Mutational analysis of a nanobody against a Cro/CI family regulator

The target, a Cro/CI family transcriptional regulator from Enterobacteriaceae: MSDFPSILREVGLEVVAKATSRTVRQIYKWEKKKTLPRSDFTGETFLAKAIAEASNGRFTEKQILDAAINGRRSTSQEA

The starting binder, a nanobody of 118 residues: QVQLQESGGGLVQAGGSLRLSCAASGYPVSDLNVGWYRQAPGKEREFVAAILILDITDYADSVKGRFTISRDNAKNTVYLQMNSLKPEDTAVYYCAAVRYLNRPTRYWGQGTQVTVSS

On the target, the site comprised a helix bearing Arg38, Phe41 and Thr42, the loop from Gly43 to Phe46, and a helical surface from Glu61 to Ser76, where Leu65 and Ile69 lay among charged residues. The nanobody met it with three binding loops, CDR1 to CDR3, and part of its framework. Both chains are numbered sequentially.

All structures and binding changes were computed predictions, and none was confirmed by measurement. Each mutant was made from the best design up to that point, called the parent sequence.

1. Leu54Phe replaced a CDR2 leucine that rested against target Arg73. The predicted effect on binding was favorable, and the mutation entered the parent sequence. Phenylalanine kept that contact and also reached target Ile69, probably because its broad ring could cover both the isoleucine and the arginine's hydrocarbon stem.

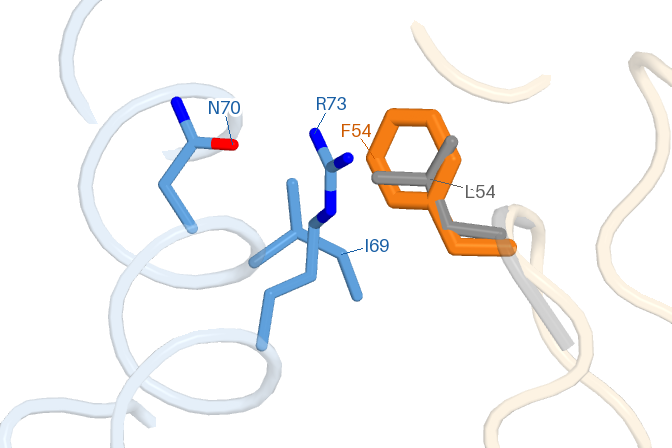
Leu54Phe near target Ile69, Asn70 and Arg73, with the old side chain gray, the new one orange and target residues blue. Here and below, any dashes link polar atoms that lie close in one sampled model; the text follows the consensus of the predictions, so the two can differ.

2. Tyr100Leu altered a CDR3 tyrosine that touched target Ile69 and hydrogen-bonded to Asp66 and the Leu65 backbone. With this mutation, the complex was expected to be less stable. Leucine lay against target Leu65 but made neither bond, suggesting that nonpolar contact alone could not replace the tyrosine.

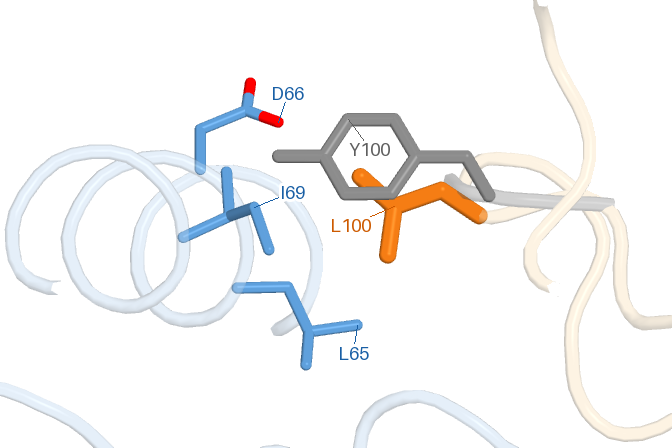
Tyr100Leu near target Leu65, Asp66 and Ile69.

3. Val98Tyr and Arg103Tyr came together in CDR3. Val98 had touched target Thr42, while Arg103 had formed salt bridges with target Asp40 and Glu61, bonded to the Asp40 backbone and contacted Phe46 and Leu65. Computed binding was greatly weakened relative to the parent sequence. Tyr98 spread across target Phe41 to Gly43, but Tyr103 found no lasting contact. Lost charge pairing was a plausible cause, although crowding at position 98 could have contributed.

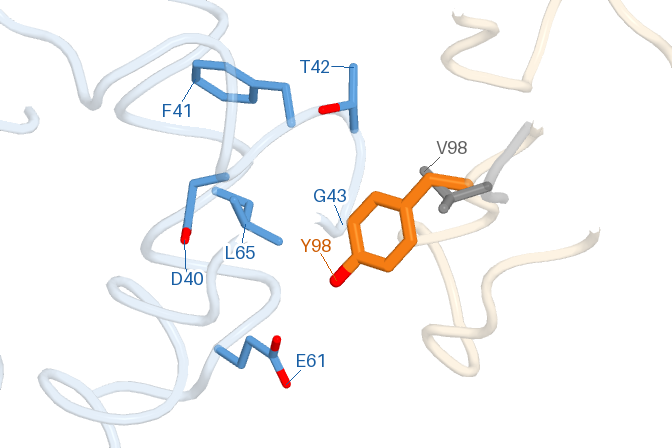
Val98Tyr with target Asp40 to Gly43, Glu61 and Leu65.

4. Phe54Met and Leu101Ile changed the ring lying on target Ile69 and Arg73 and a CDR3 leucine touching target Lys62. The predicted effect on binding was unfavorable. Both replacements kept their partners, and binder Arg106 gained a salt bridge to target Glu44, so the contacts did not explain the decline.

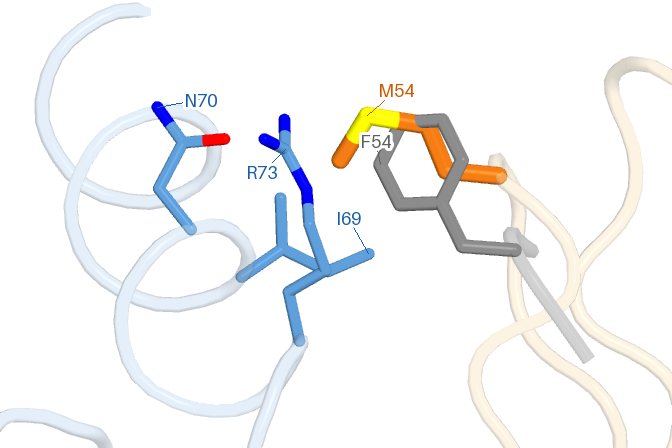
Phe54Met beside target Ile69, Asn70 and Arg73.

5. Leu52Gln and Asp58Thr altered CDR2, where the leucine met target Phe41 and Ile69 and the aspartate formed a salt bridge with target Arg38. Given both mutations, the complex was expected to be far less stable. The mutant could not be placed reliably on the target. A polar amide between hydrophobic residues, the missing charge, or both may have been responsible.

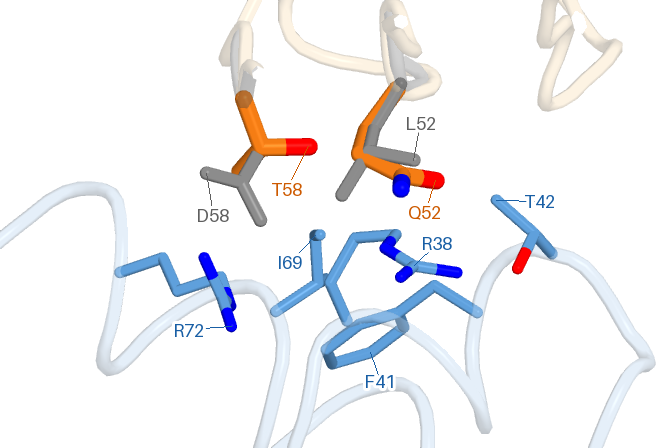
Leu52Gln and Asp58Thr superimposed on the parent pose, with target Arg38, Phe41, Thr42, Ile69 and Arg72.

6. Pro28Thr changed a CDR1 residue with no persistent target contact, and Ile56Leu a CDR2 residue touching target Ile69 and Arg72. Computed binding improved relative to the parent sequence, and both were carried forward. Thr28 still had no steady partner, whereas Leu56 additionally reached target Arg73. Leucine's more distant branch point may have suited the helix, but neither mutation was tested alone.

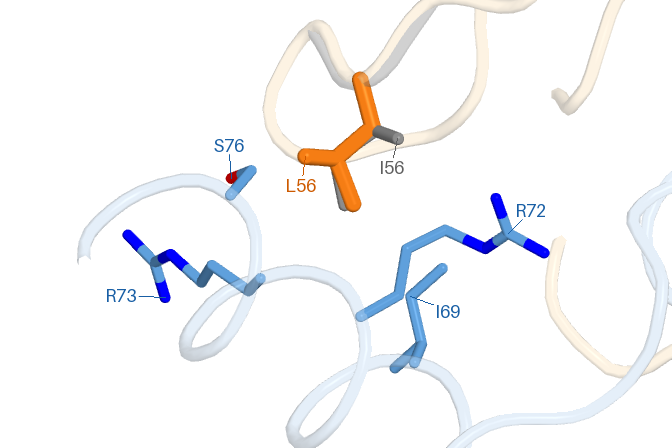
Ile56Leu near target Ile69, Arg72, Arg73 and Ser76.

7. Leu52Phe and Phe54Trp enlarged two residues that shared target Ile69 and also touched Phe41 and Arg73, respectively. The predicted effect on binding was strongly unfavorable. Yet Phe52 added contacts with target Thr42 and Arg72, and Trp54 with Asn70. Binder Ala50 lost target Arg38 and binder Arg106 lost target Gly43, suggesting that the combined bulk disturbed the fit elsewhere.

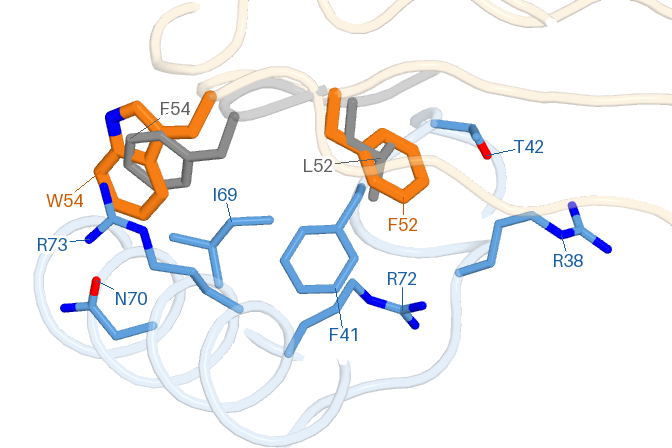
Leu52Phe and Phe54Trp with target Arg38, Phe41, Thr42, Ile69, Asn70, Arg72 and Arg73.

8. Phe54Asp put an acid in place of the ring covering target Ile69 and Arg73. The resulting complex was expected to be much less stable. Aspartate formed a salt bridge with Arg73 but gave up Ile69, and binder Asp58 switched its salt bridge from target Arg38 to Arg72. The new charge pair apparently could not repay the lost hydrophobic cover.

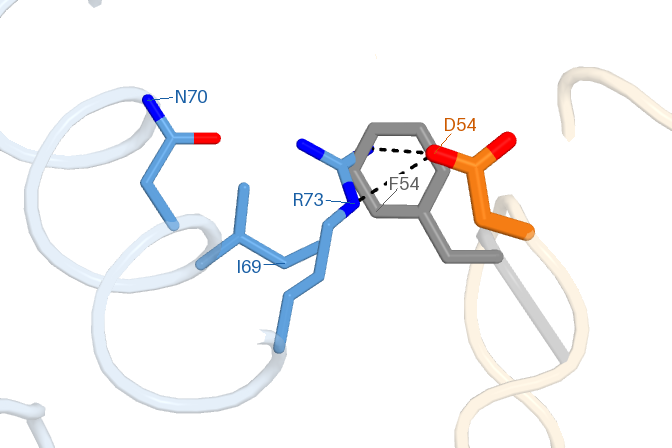
Phe54Asp near target Ile69, Asn70 and Arg73.

9. Leu56Ile reverted the residue spanning target Ile69, Arg72 and Arg73, while Tyr100Glu replaced the tyrosine engaging target Asp66 and Ile69. Computed binding was weakened relative to the parent sequence. Ile56 lost Arg73, and Glu100 held no steady contact, perhaps repelled by Asp66. Either mutation could have contributed.

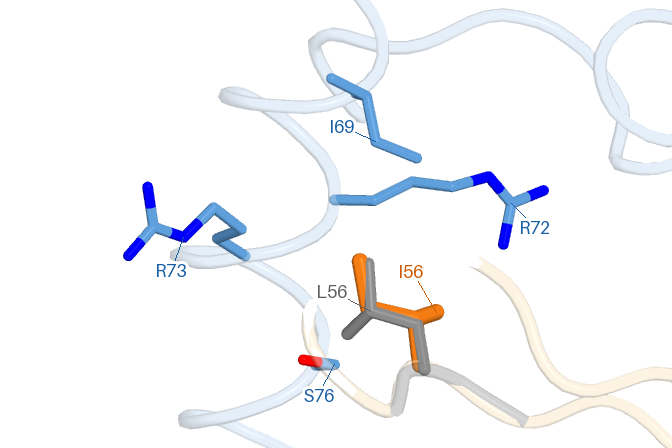
Leu56Ile beside target Ile69, Arg72, Arg73 and Ser76.

10. Leu56Ala shortened the side chain resting on target Ile69, Arg72 and Arg73. The predicted effect on binding was strongly unfavorable. Alanine only grazed Arg72. Although binder Tyr100 gained hydrogen bonds to the target backbone, a methyl group was probably too small to cover this stretch of helix.

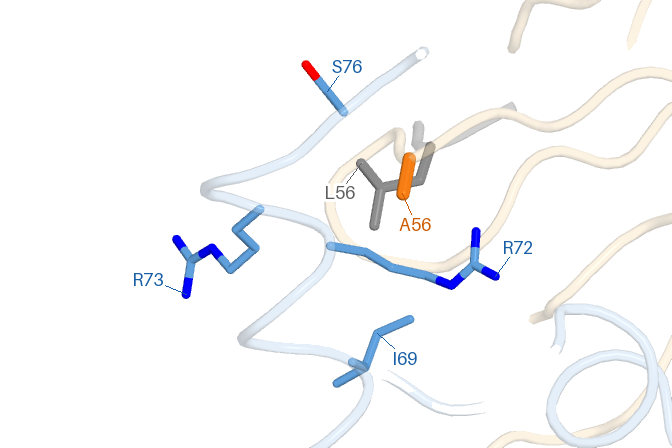
Leu56Ala with target Ile69, Arg72, Arg73 and Ser76.

11. Leu52Pro replaced the leucine bridging target Phe41 and Ile69. With proline there, the complex was expected to be far less stable. No dependable binding arrangement emerged. Proline lacks leucine's reach and restricts the backbone, so it may have both removed the bridge and distorted CDR2.

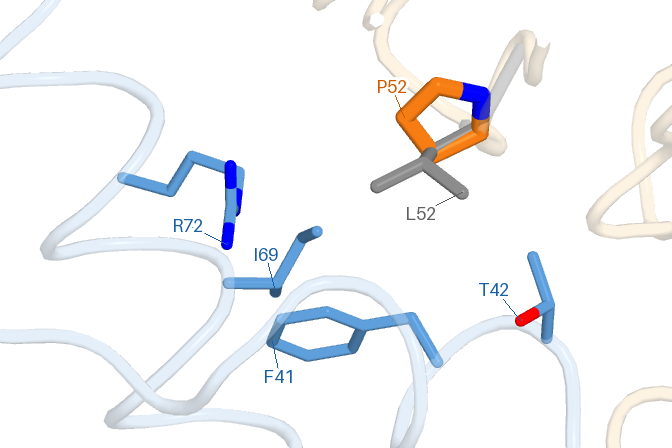
Leu52Pro superimposed on the parent pose, with target Phe41, Thr42, Ile69 and Arg72.

12. Leu56Met substituted an unbranched chain for the leucine on target Ile69, Arg72 and Arg73. Modelled binding was weaker than for the parent sequence. The same partners remained, so the contacts offered no explanation. Methionine's greater flexibility may have made it costlier to hold in place.

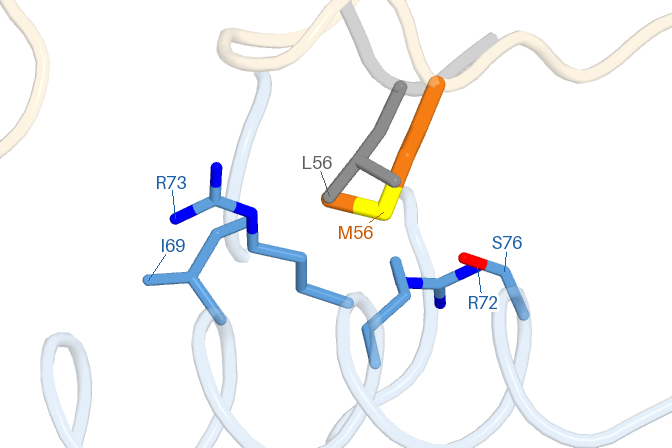
Leu56Met near target Ile69, Arg72, Arg73 and Ser76.

13. Asn33Phe changed a CDR1 asparagine that lay against target Phe41 and hydrogen-bonded to its backbone. The predicted effect on binding was strongly unfavorable. The mutant's position on the target was uncertain. A phenyl ring cannot supply the amide's hydrogen bond and was probably too large for the space.

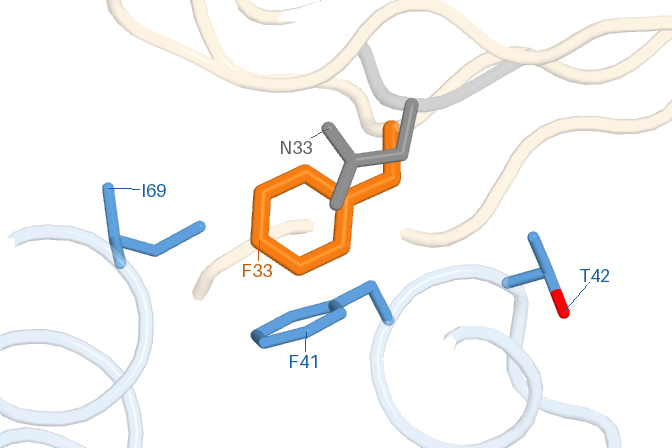
Asn33Phe with target Phe41, Thr42 and Ile69.

14. Leu52Tyr and Tyr100Gly altered the leucine touching target Phe41 and Ile69 and the tyrosine engaging target Asp66 and Ile69. With both, the complex was expected to be much less stable. Tyr52 met target Phe41 and Thr42 but left Ile69, while Gly100 made no lasting contact. Binder Ala50 lost target Arg38, and binder Asp58 moved its salt bridge to Arg72. Uncovering Ile69 may have mattered, though the two mutations' effects could not be separated.

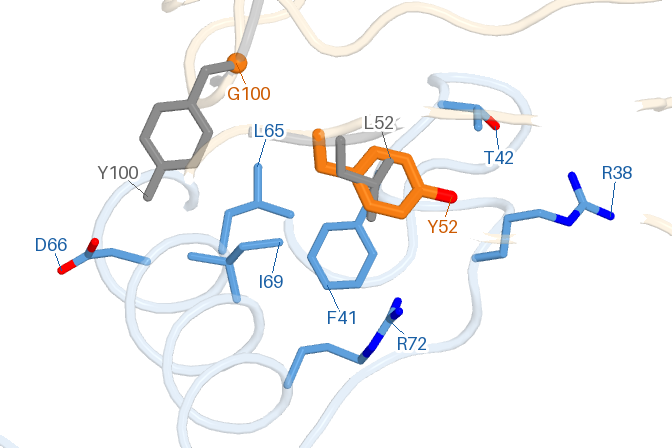
Leu52Tyr and Tyr100Gly with target Arg38, Phe41, Thr42, Leu65, Asp66, Ile69 and Arg72.

15. Pro104Ser replaced a CDR3 proline that had no steady target partner. Computed binding improved relative to the parent sequence, and the mutation was retained. Serine merely brushed target Phe46, but binder Tyr100 gained hydrogen bonds to the backbone of target Leu65 and Asp66, and binder Arg103 reached target Phe41. Removing proline's constraint may have let the loop settle, outweighing contacts lost by binder Asp58 and Arg106.

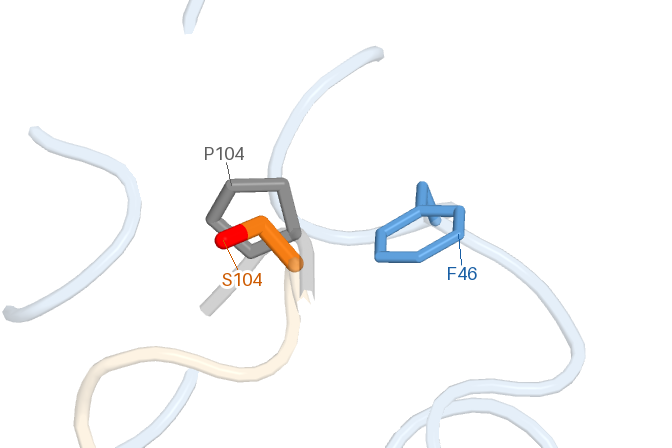
Pro104Ser near target Phe46.

16. Val98Asn introduced an amide where valine touched target Thr42. The predicted effect on binding was roughly neutral, and the parent sequence kept valine. Asparagine preserved that contact and hydrogen-bonded to the target Phe41 backbone, while binder Leu52 lost target Ile69. That loss, or the cost of stripping water from the amide, may have offset the new bond.

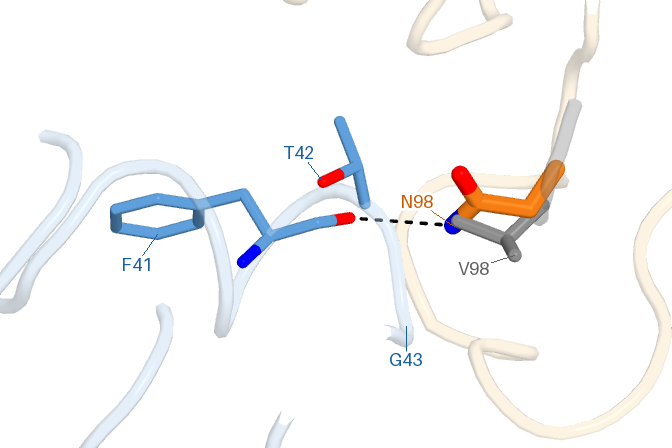
Val98Asn beside target Phe41, Thr42 and Gly43.

The best design carried Pro28Thr, Leu54Phe, Ile56Leu and Pro104Ser. Its interface was modelled with confidence, and its predicted binding was far better than that of the starting nanobody.

Its sequence: QVQLQESGGGLVQAGGSLRLSCAASGYTVSDLNVGWYRQAPGKEREFVAAILIFDLTDYADSVKGRFTISRDNAKNTVYLQMNSLKPEDTAVYYCAAVRYLNRSTRYWGQGTQVTVSS

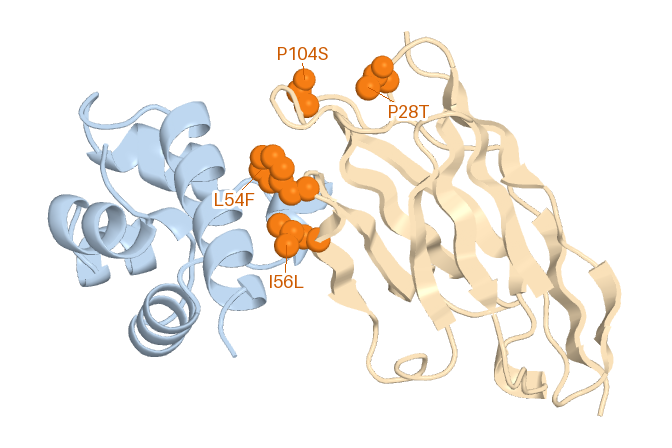
The final complex, with the target pale blue, the binder pale orange and side chains that differ from the start as orange spheres.

Overall, the predictions favored a binder that covered target Phe41, Ile69 and the neighboring Arg72 and Arg73 with well-fitted hydrophobic CDR2 residues: leucine at 52, phenylalanine at 54 and leucine at 56. Around these they favored polar anchors on the binder, namely Asn33 for the target Phe41 backbone, Tyr100 for target Leu65 and Asp66, and probably Arg103 for target Asp40 and Glu61. Binder position 98 accepted valine or asparagine, and position 104 preferred serine to proline.

The predictions argued against proline at 52, aspartate at 54, alanine or methionine at 56, leucine at 100 and phenylalanine at 33. Aromatic or polar residues at 52 also fared poorly, though only paired mutants tested them. Added contacts or salt bridges did not by themselves improve predicted binding, which appeared to depend more on side chains of suitable size and shape.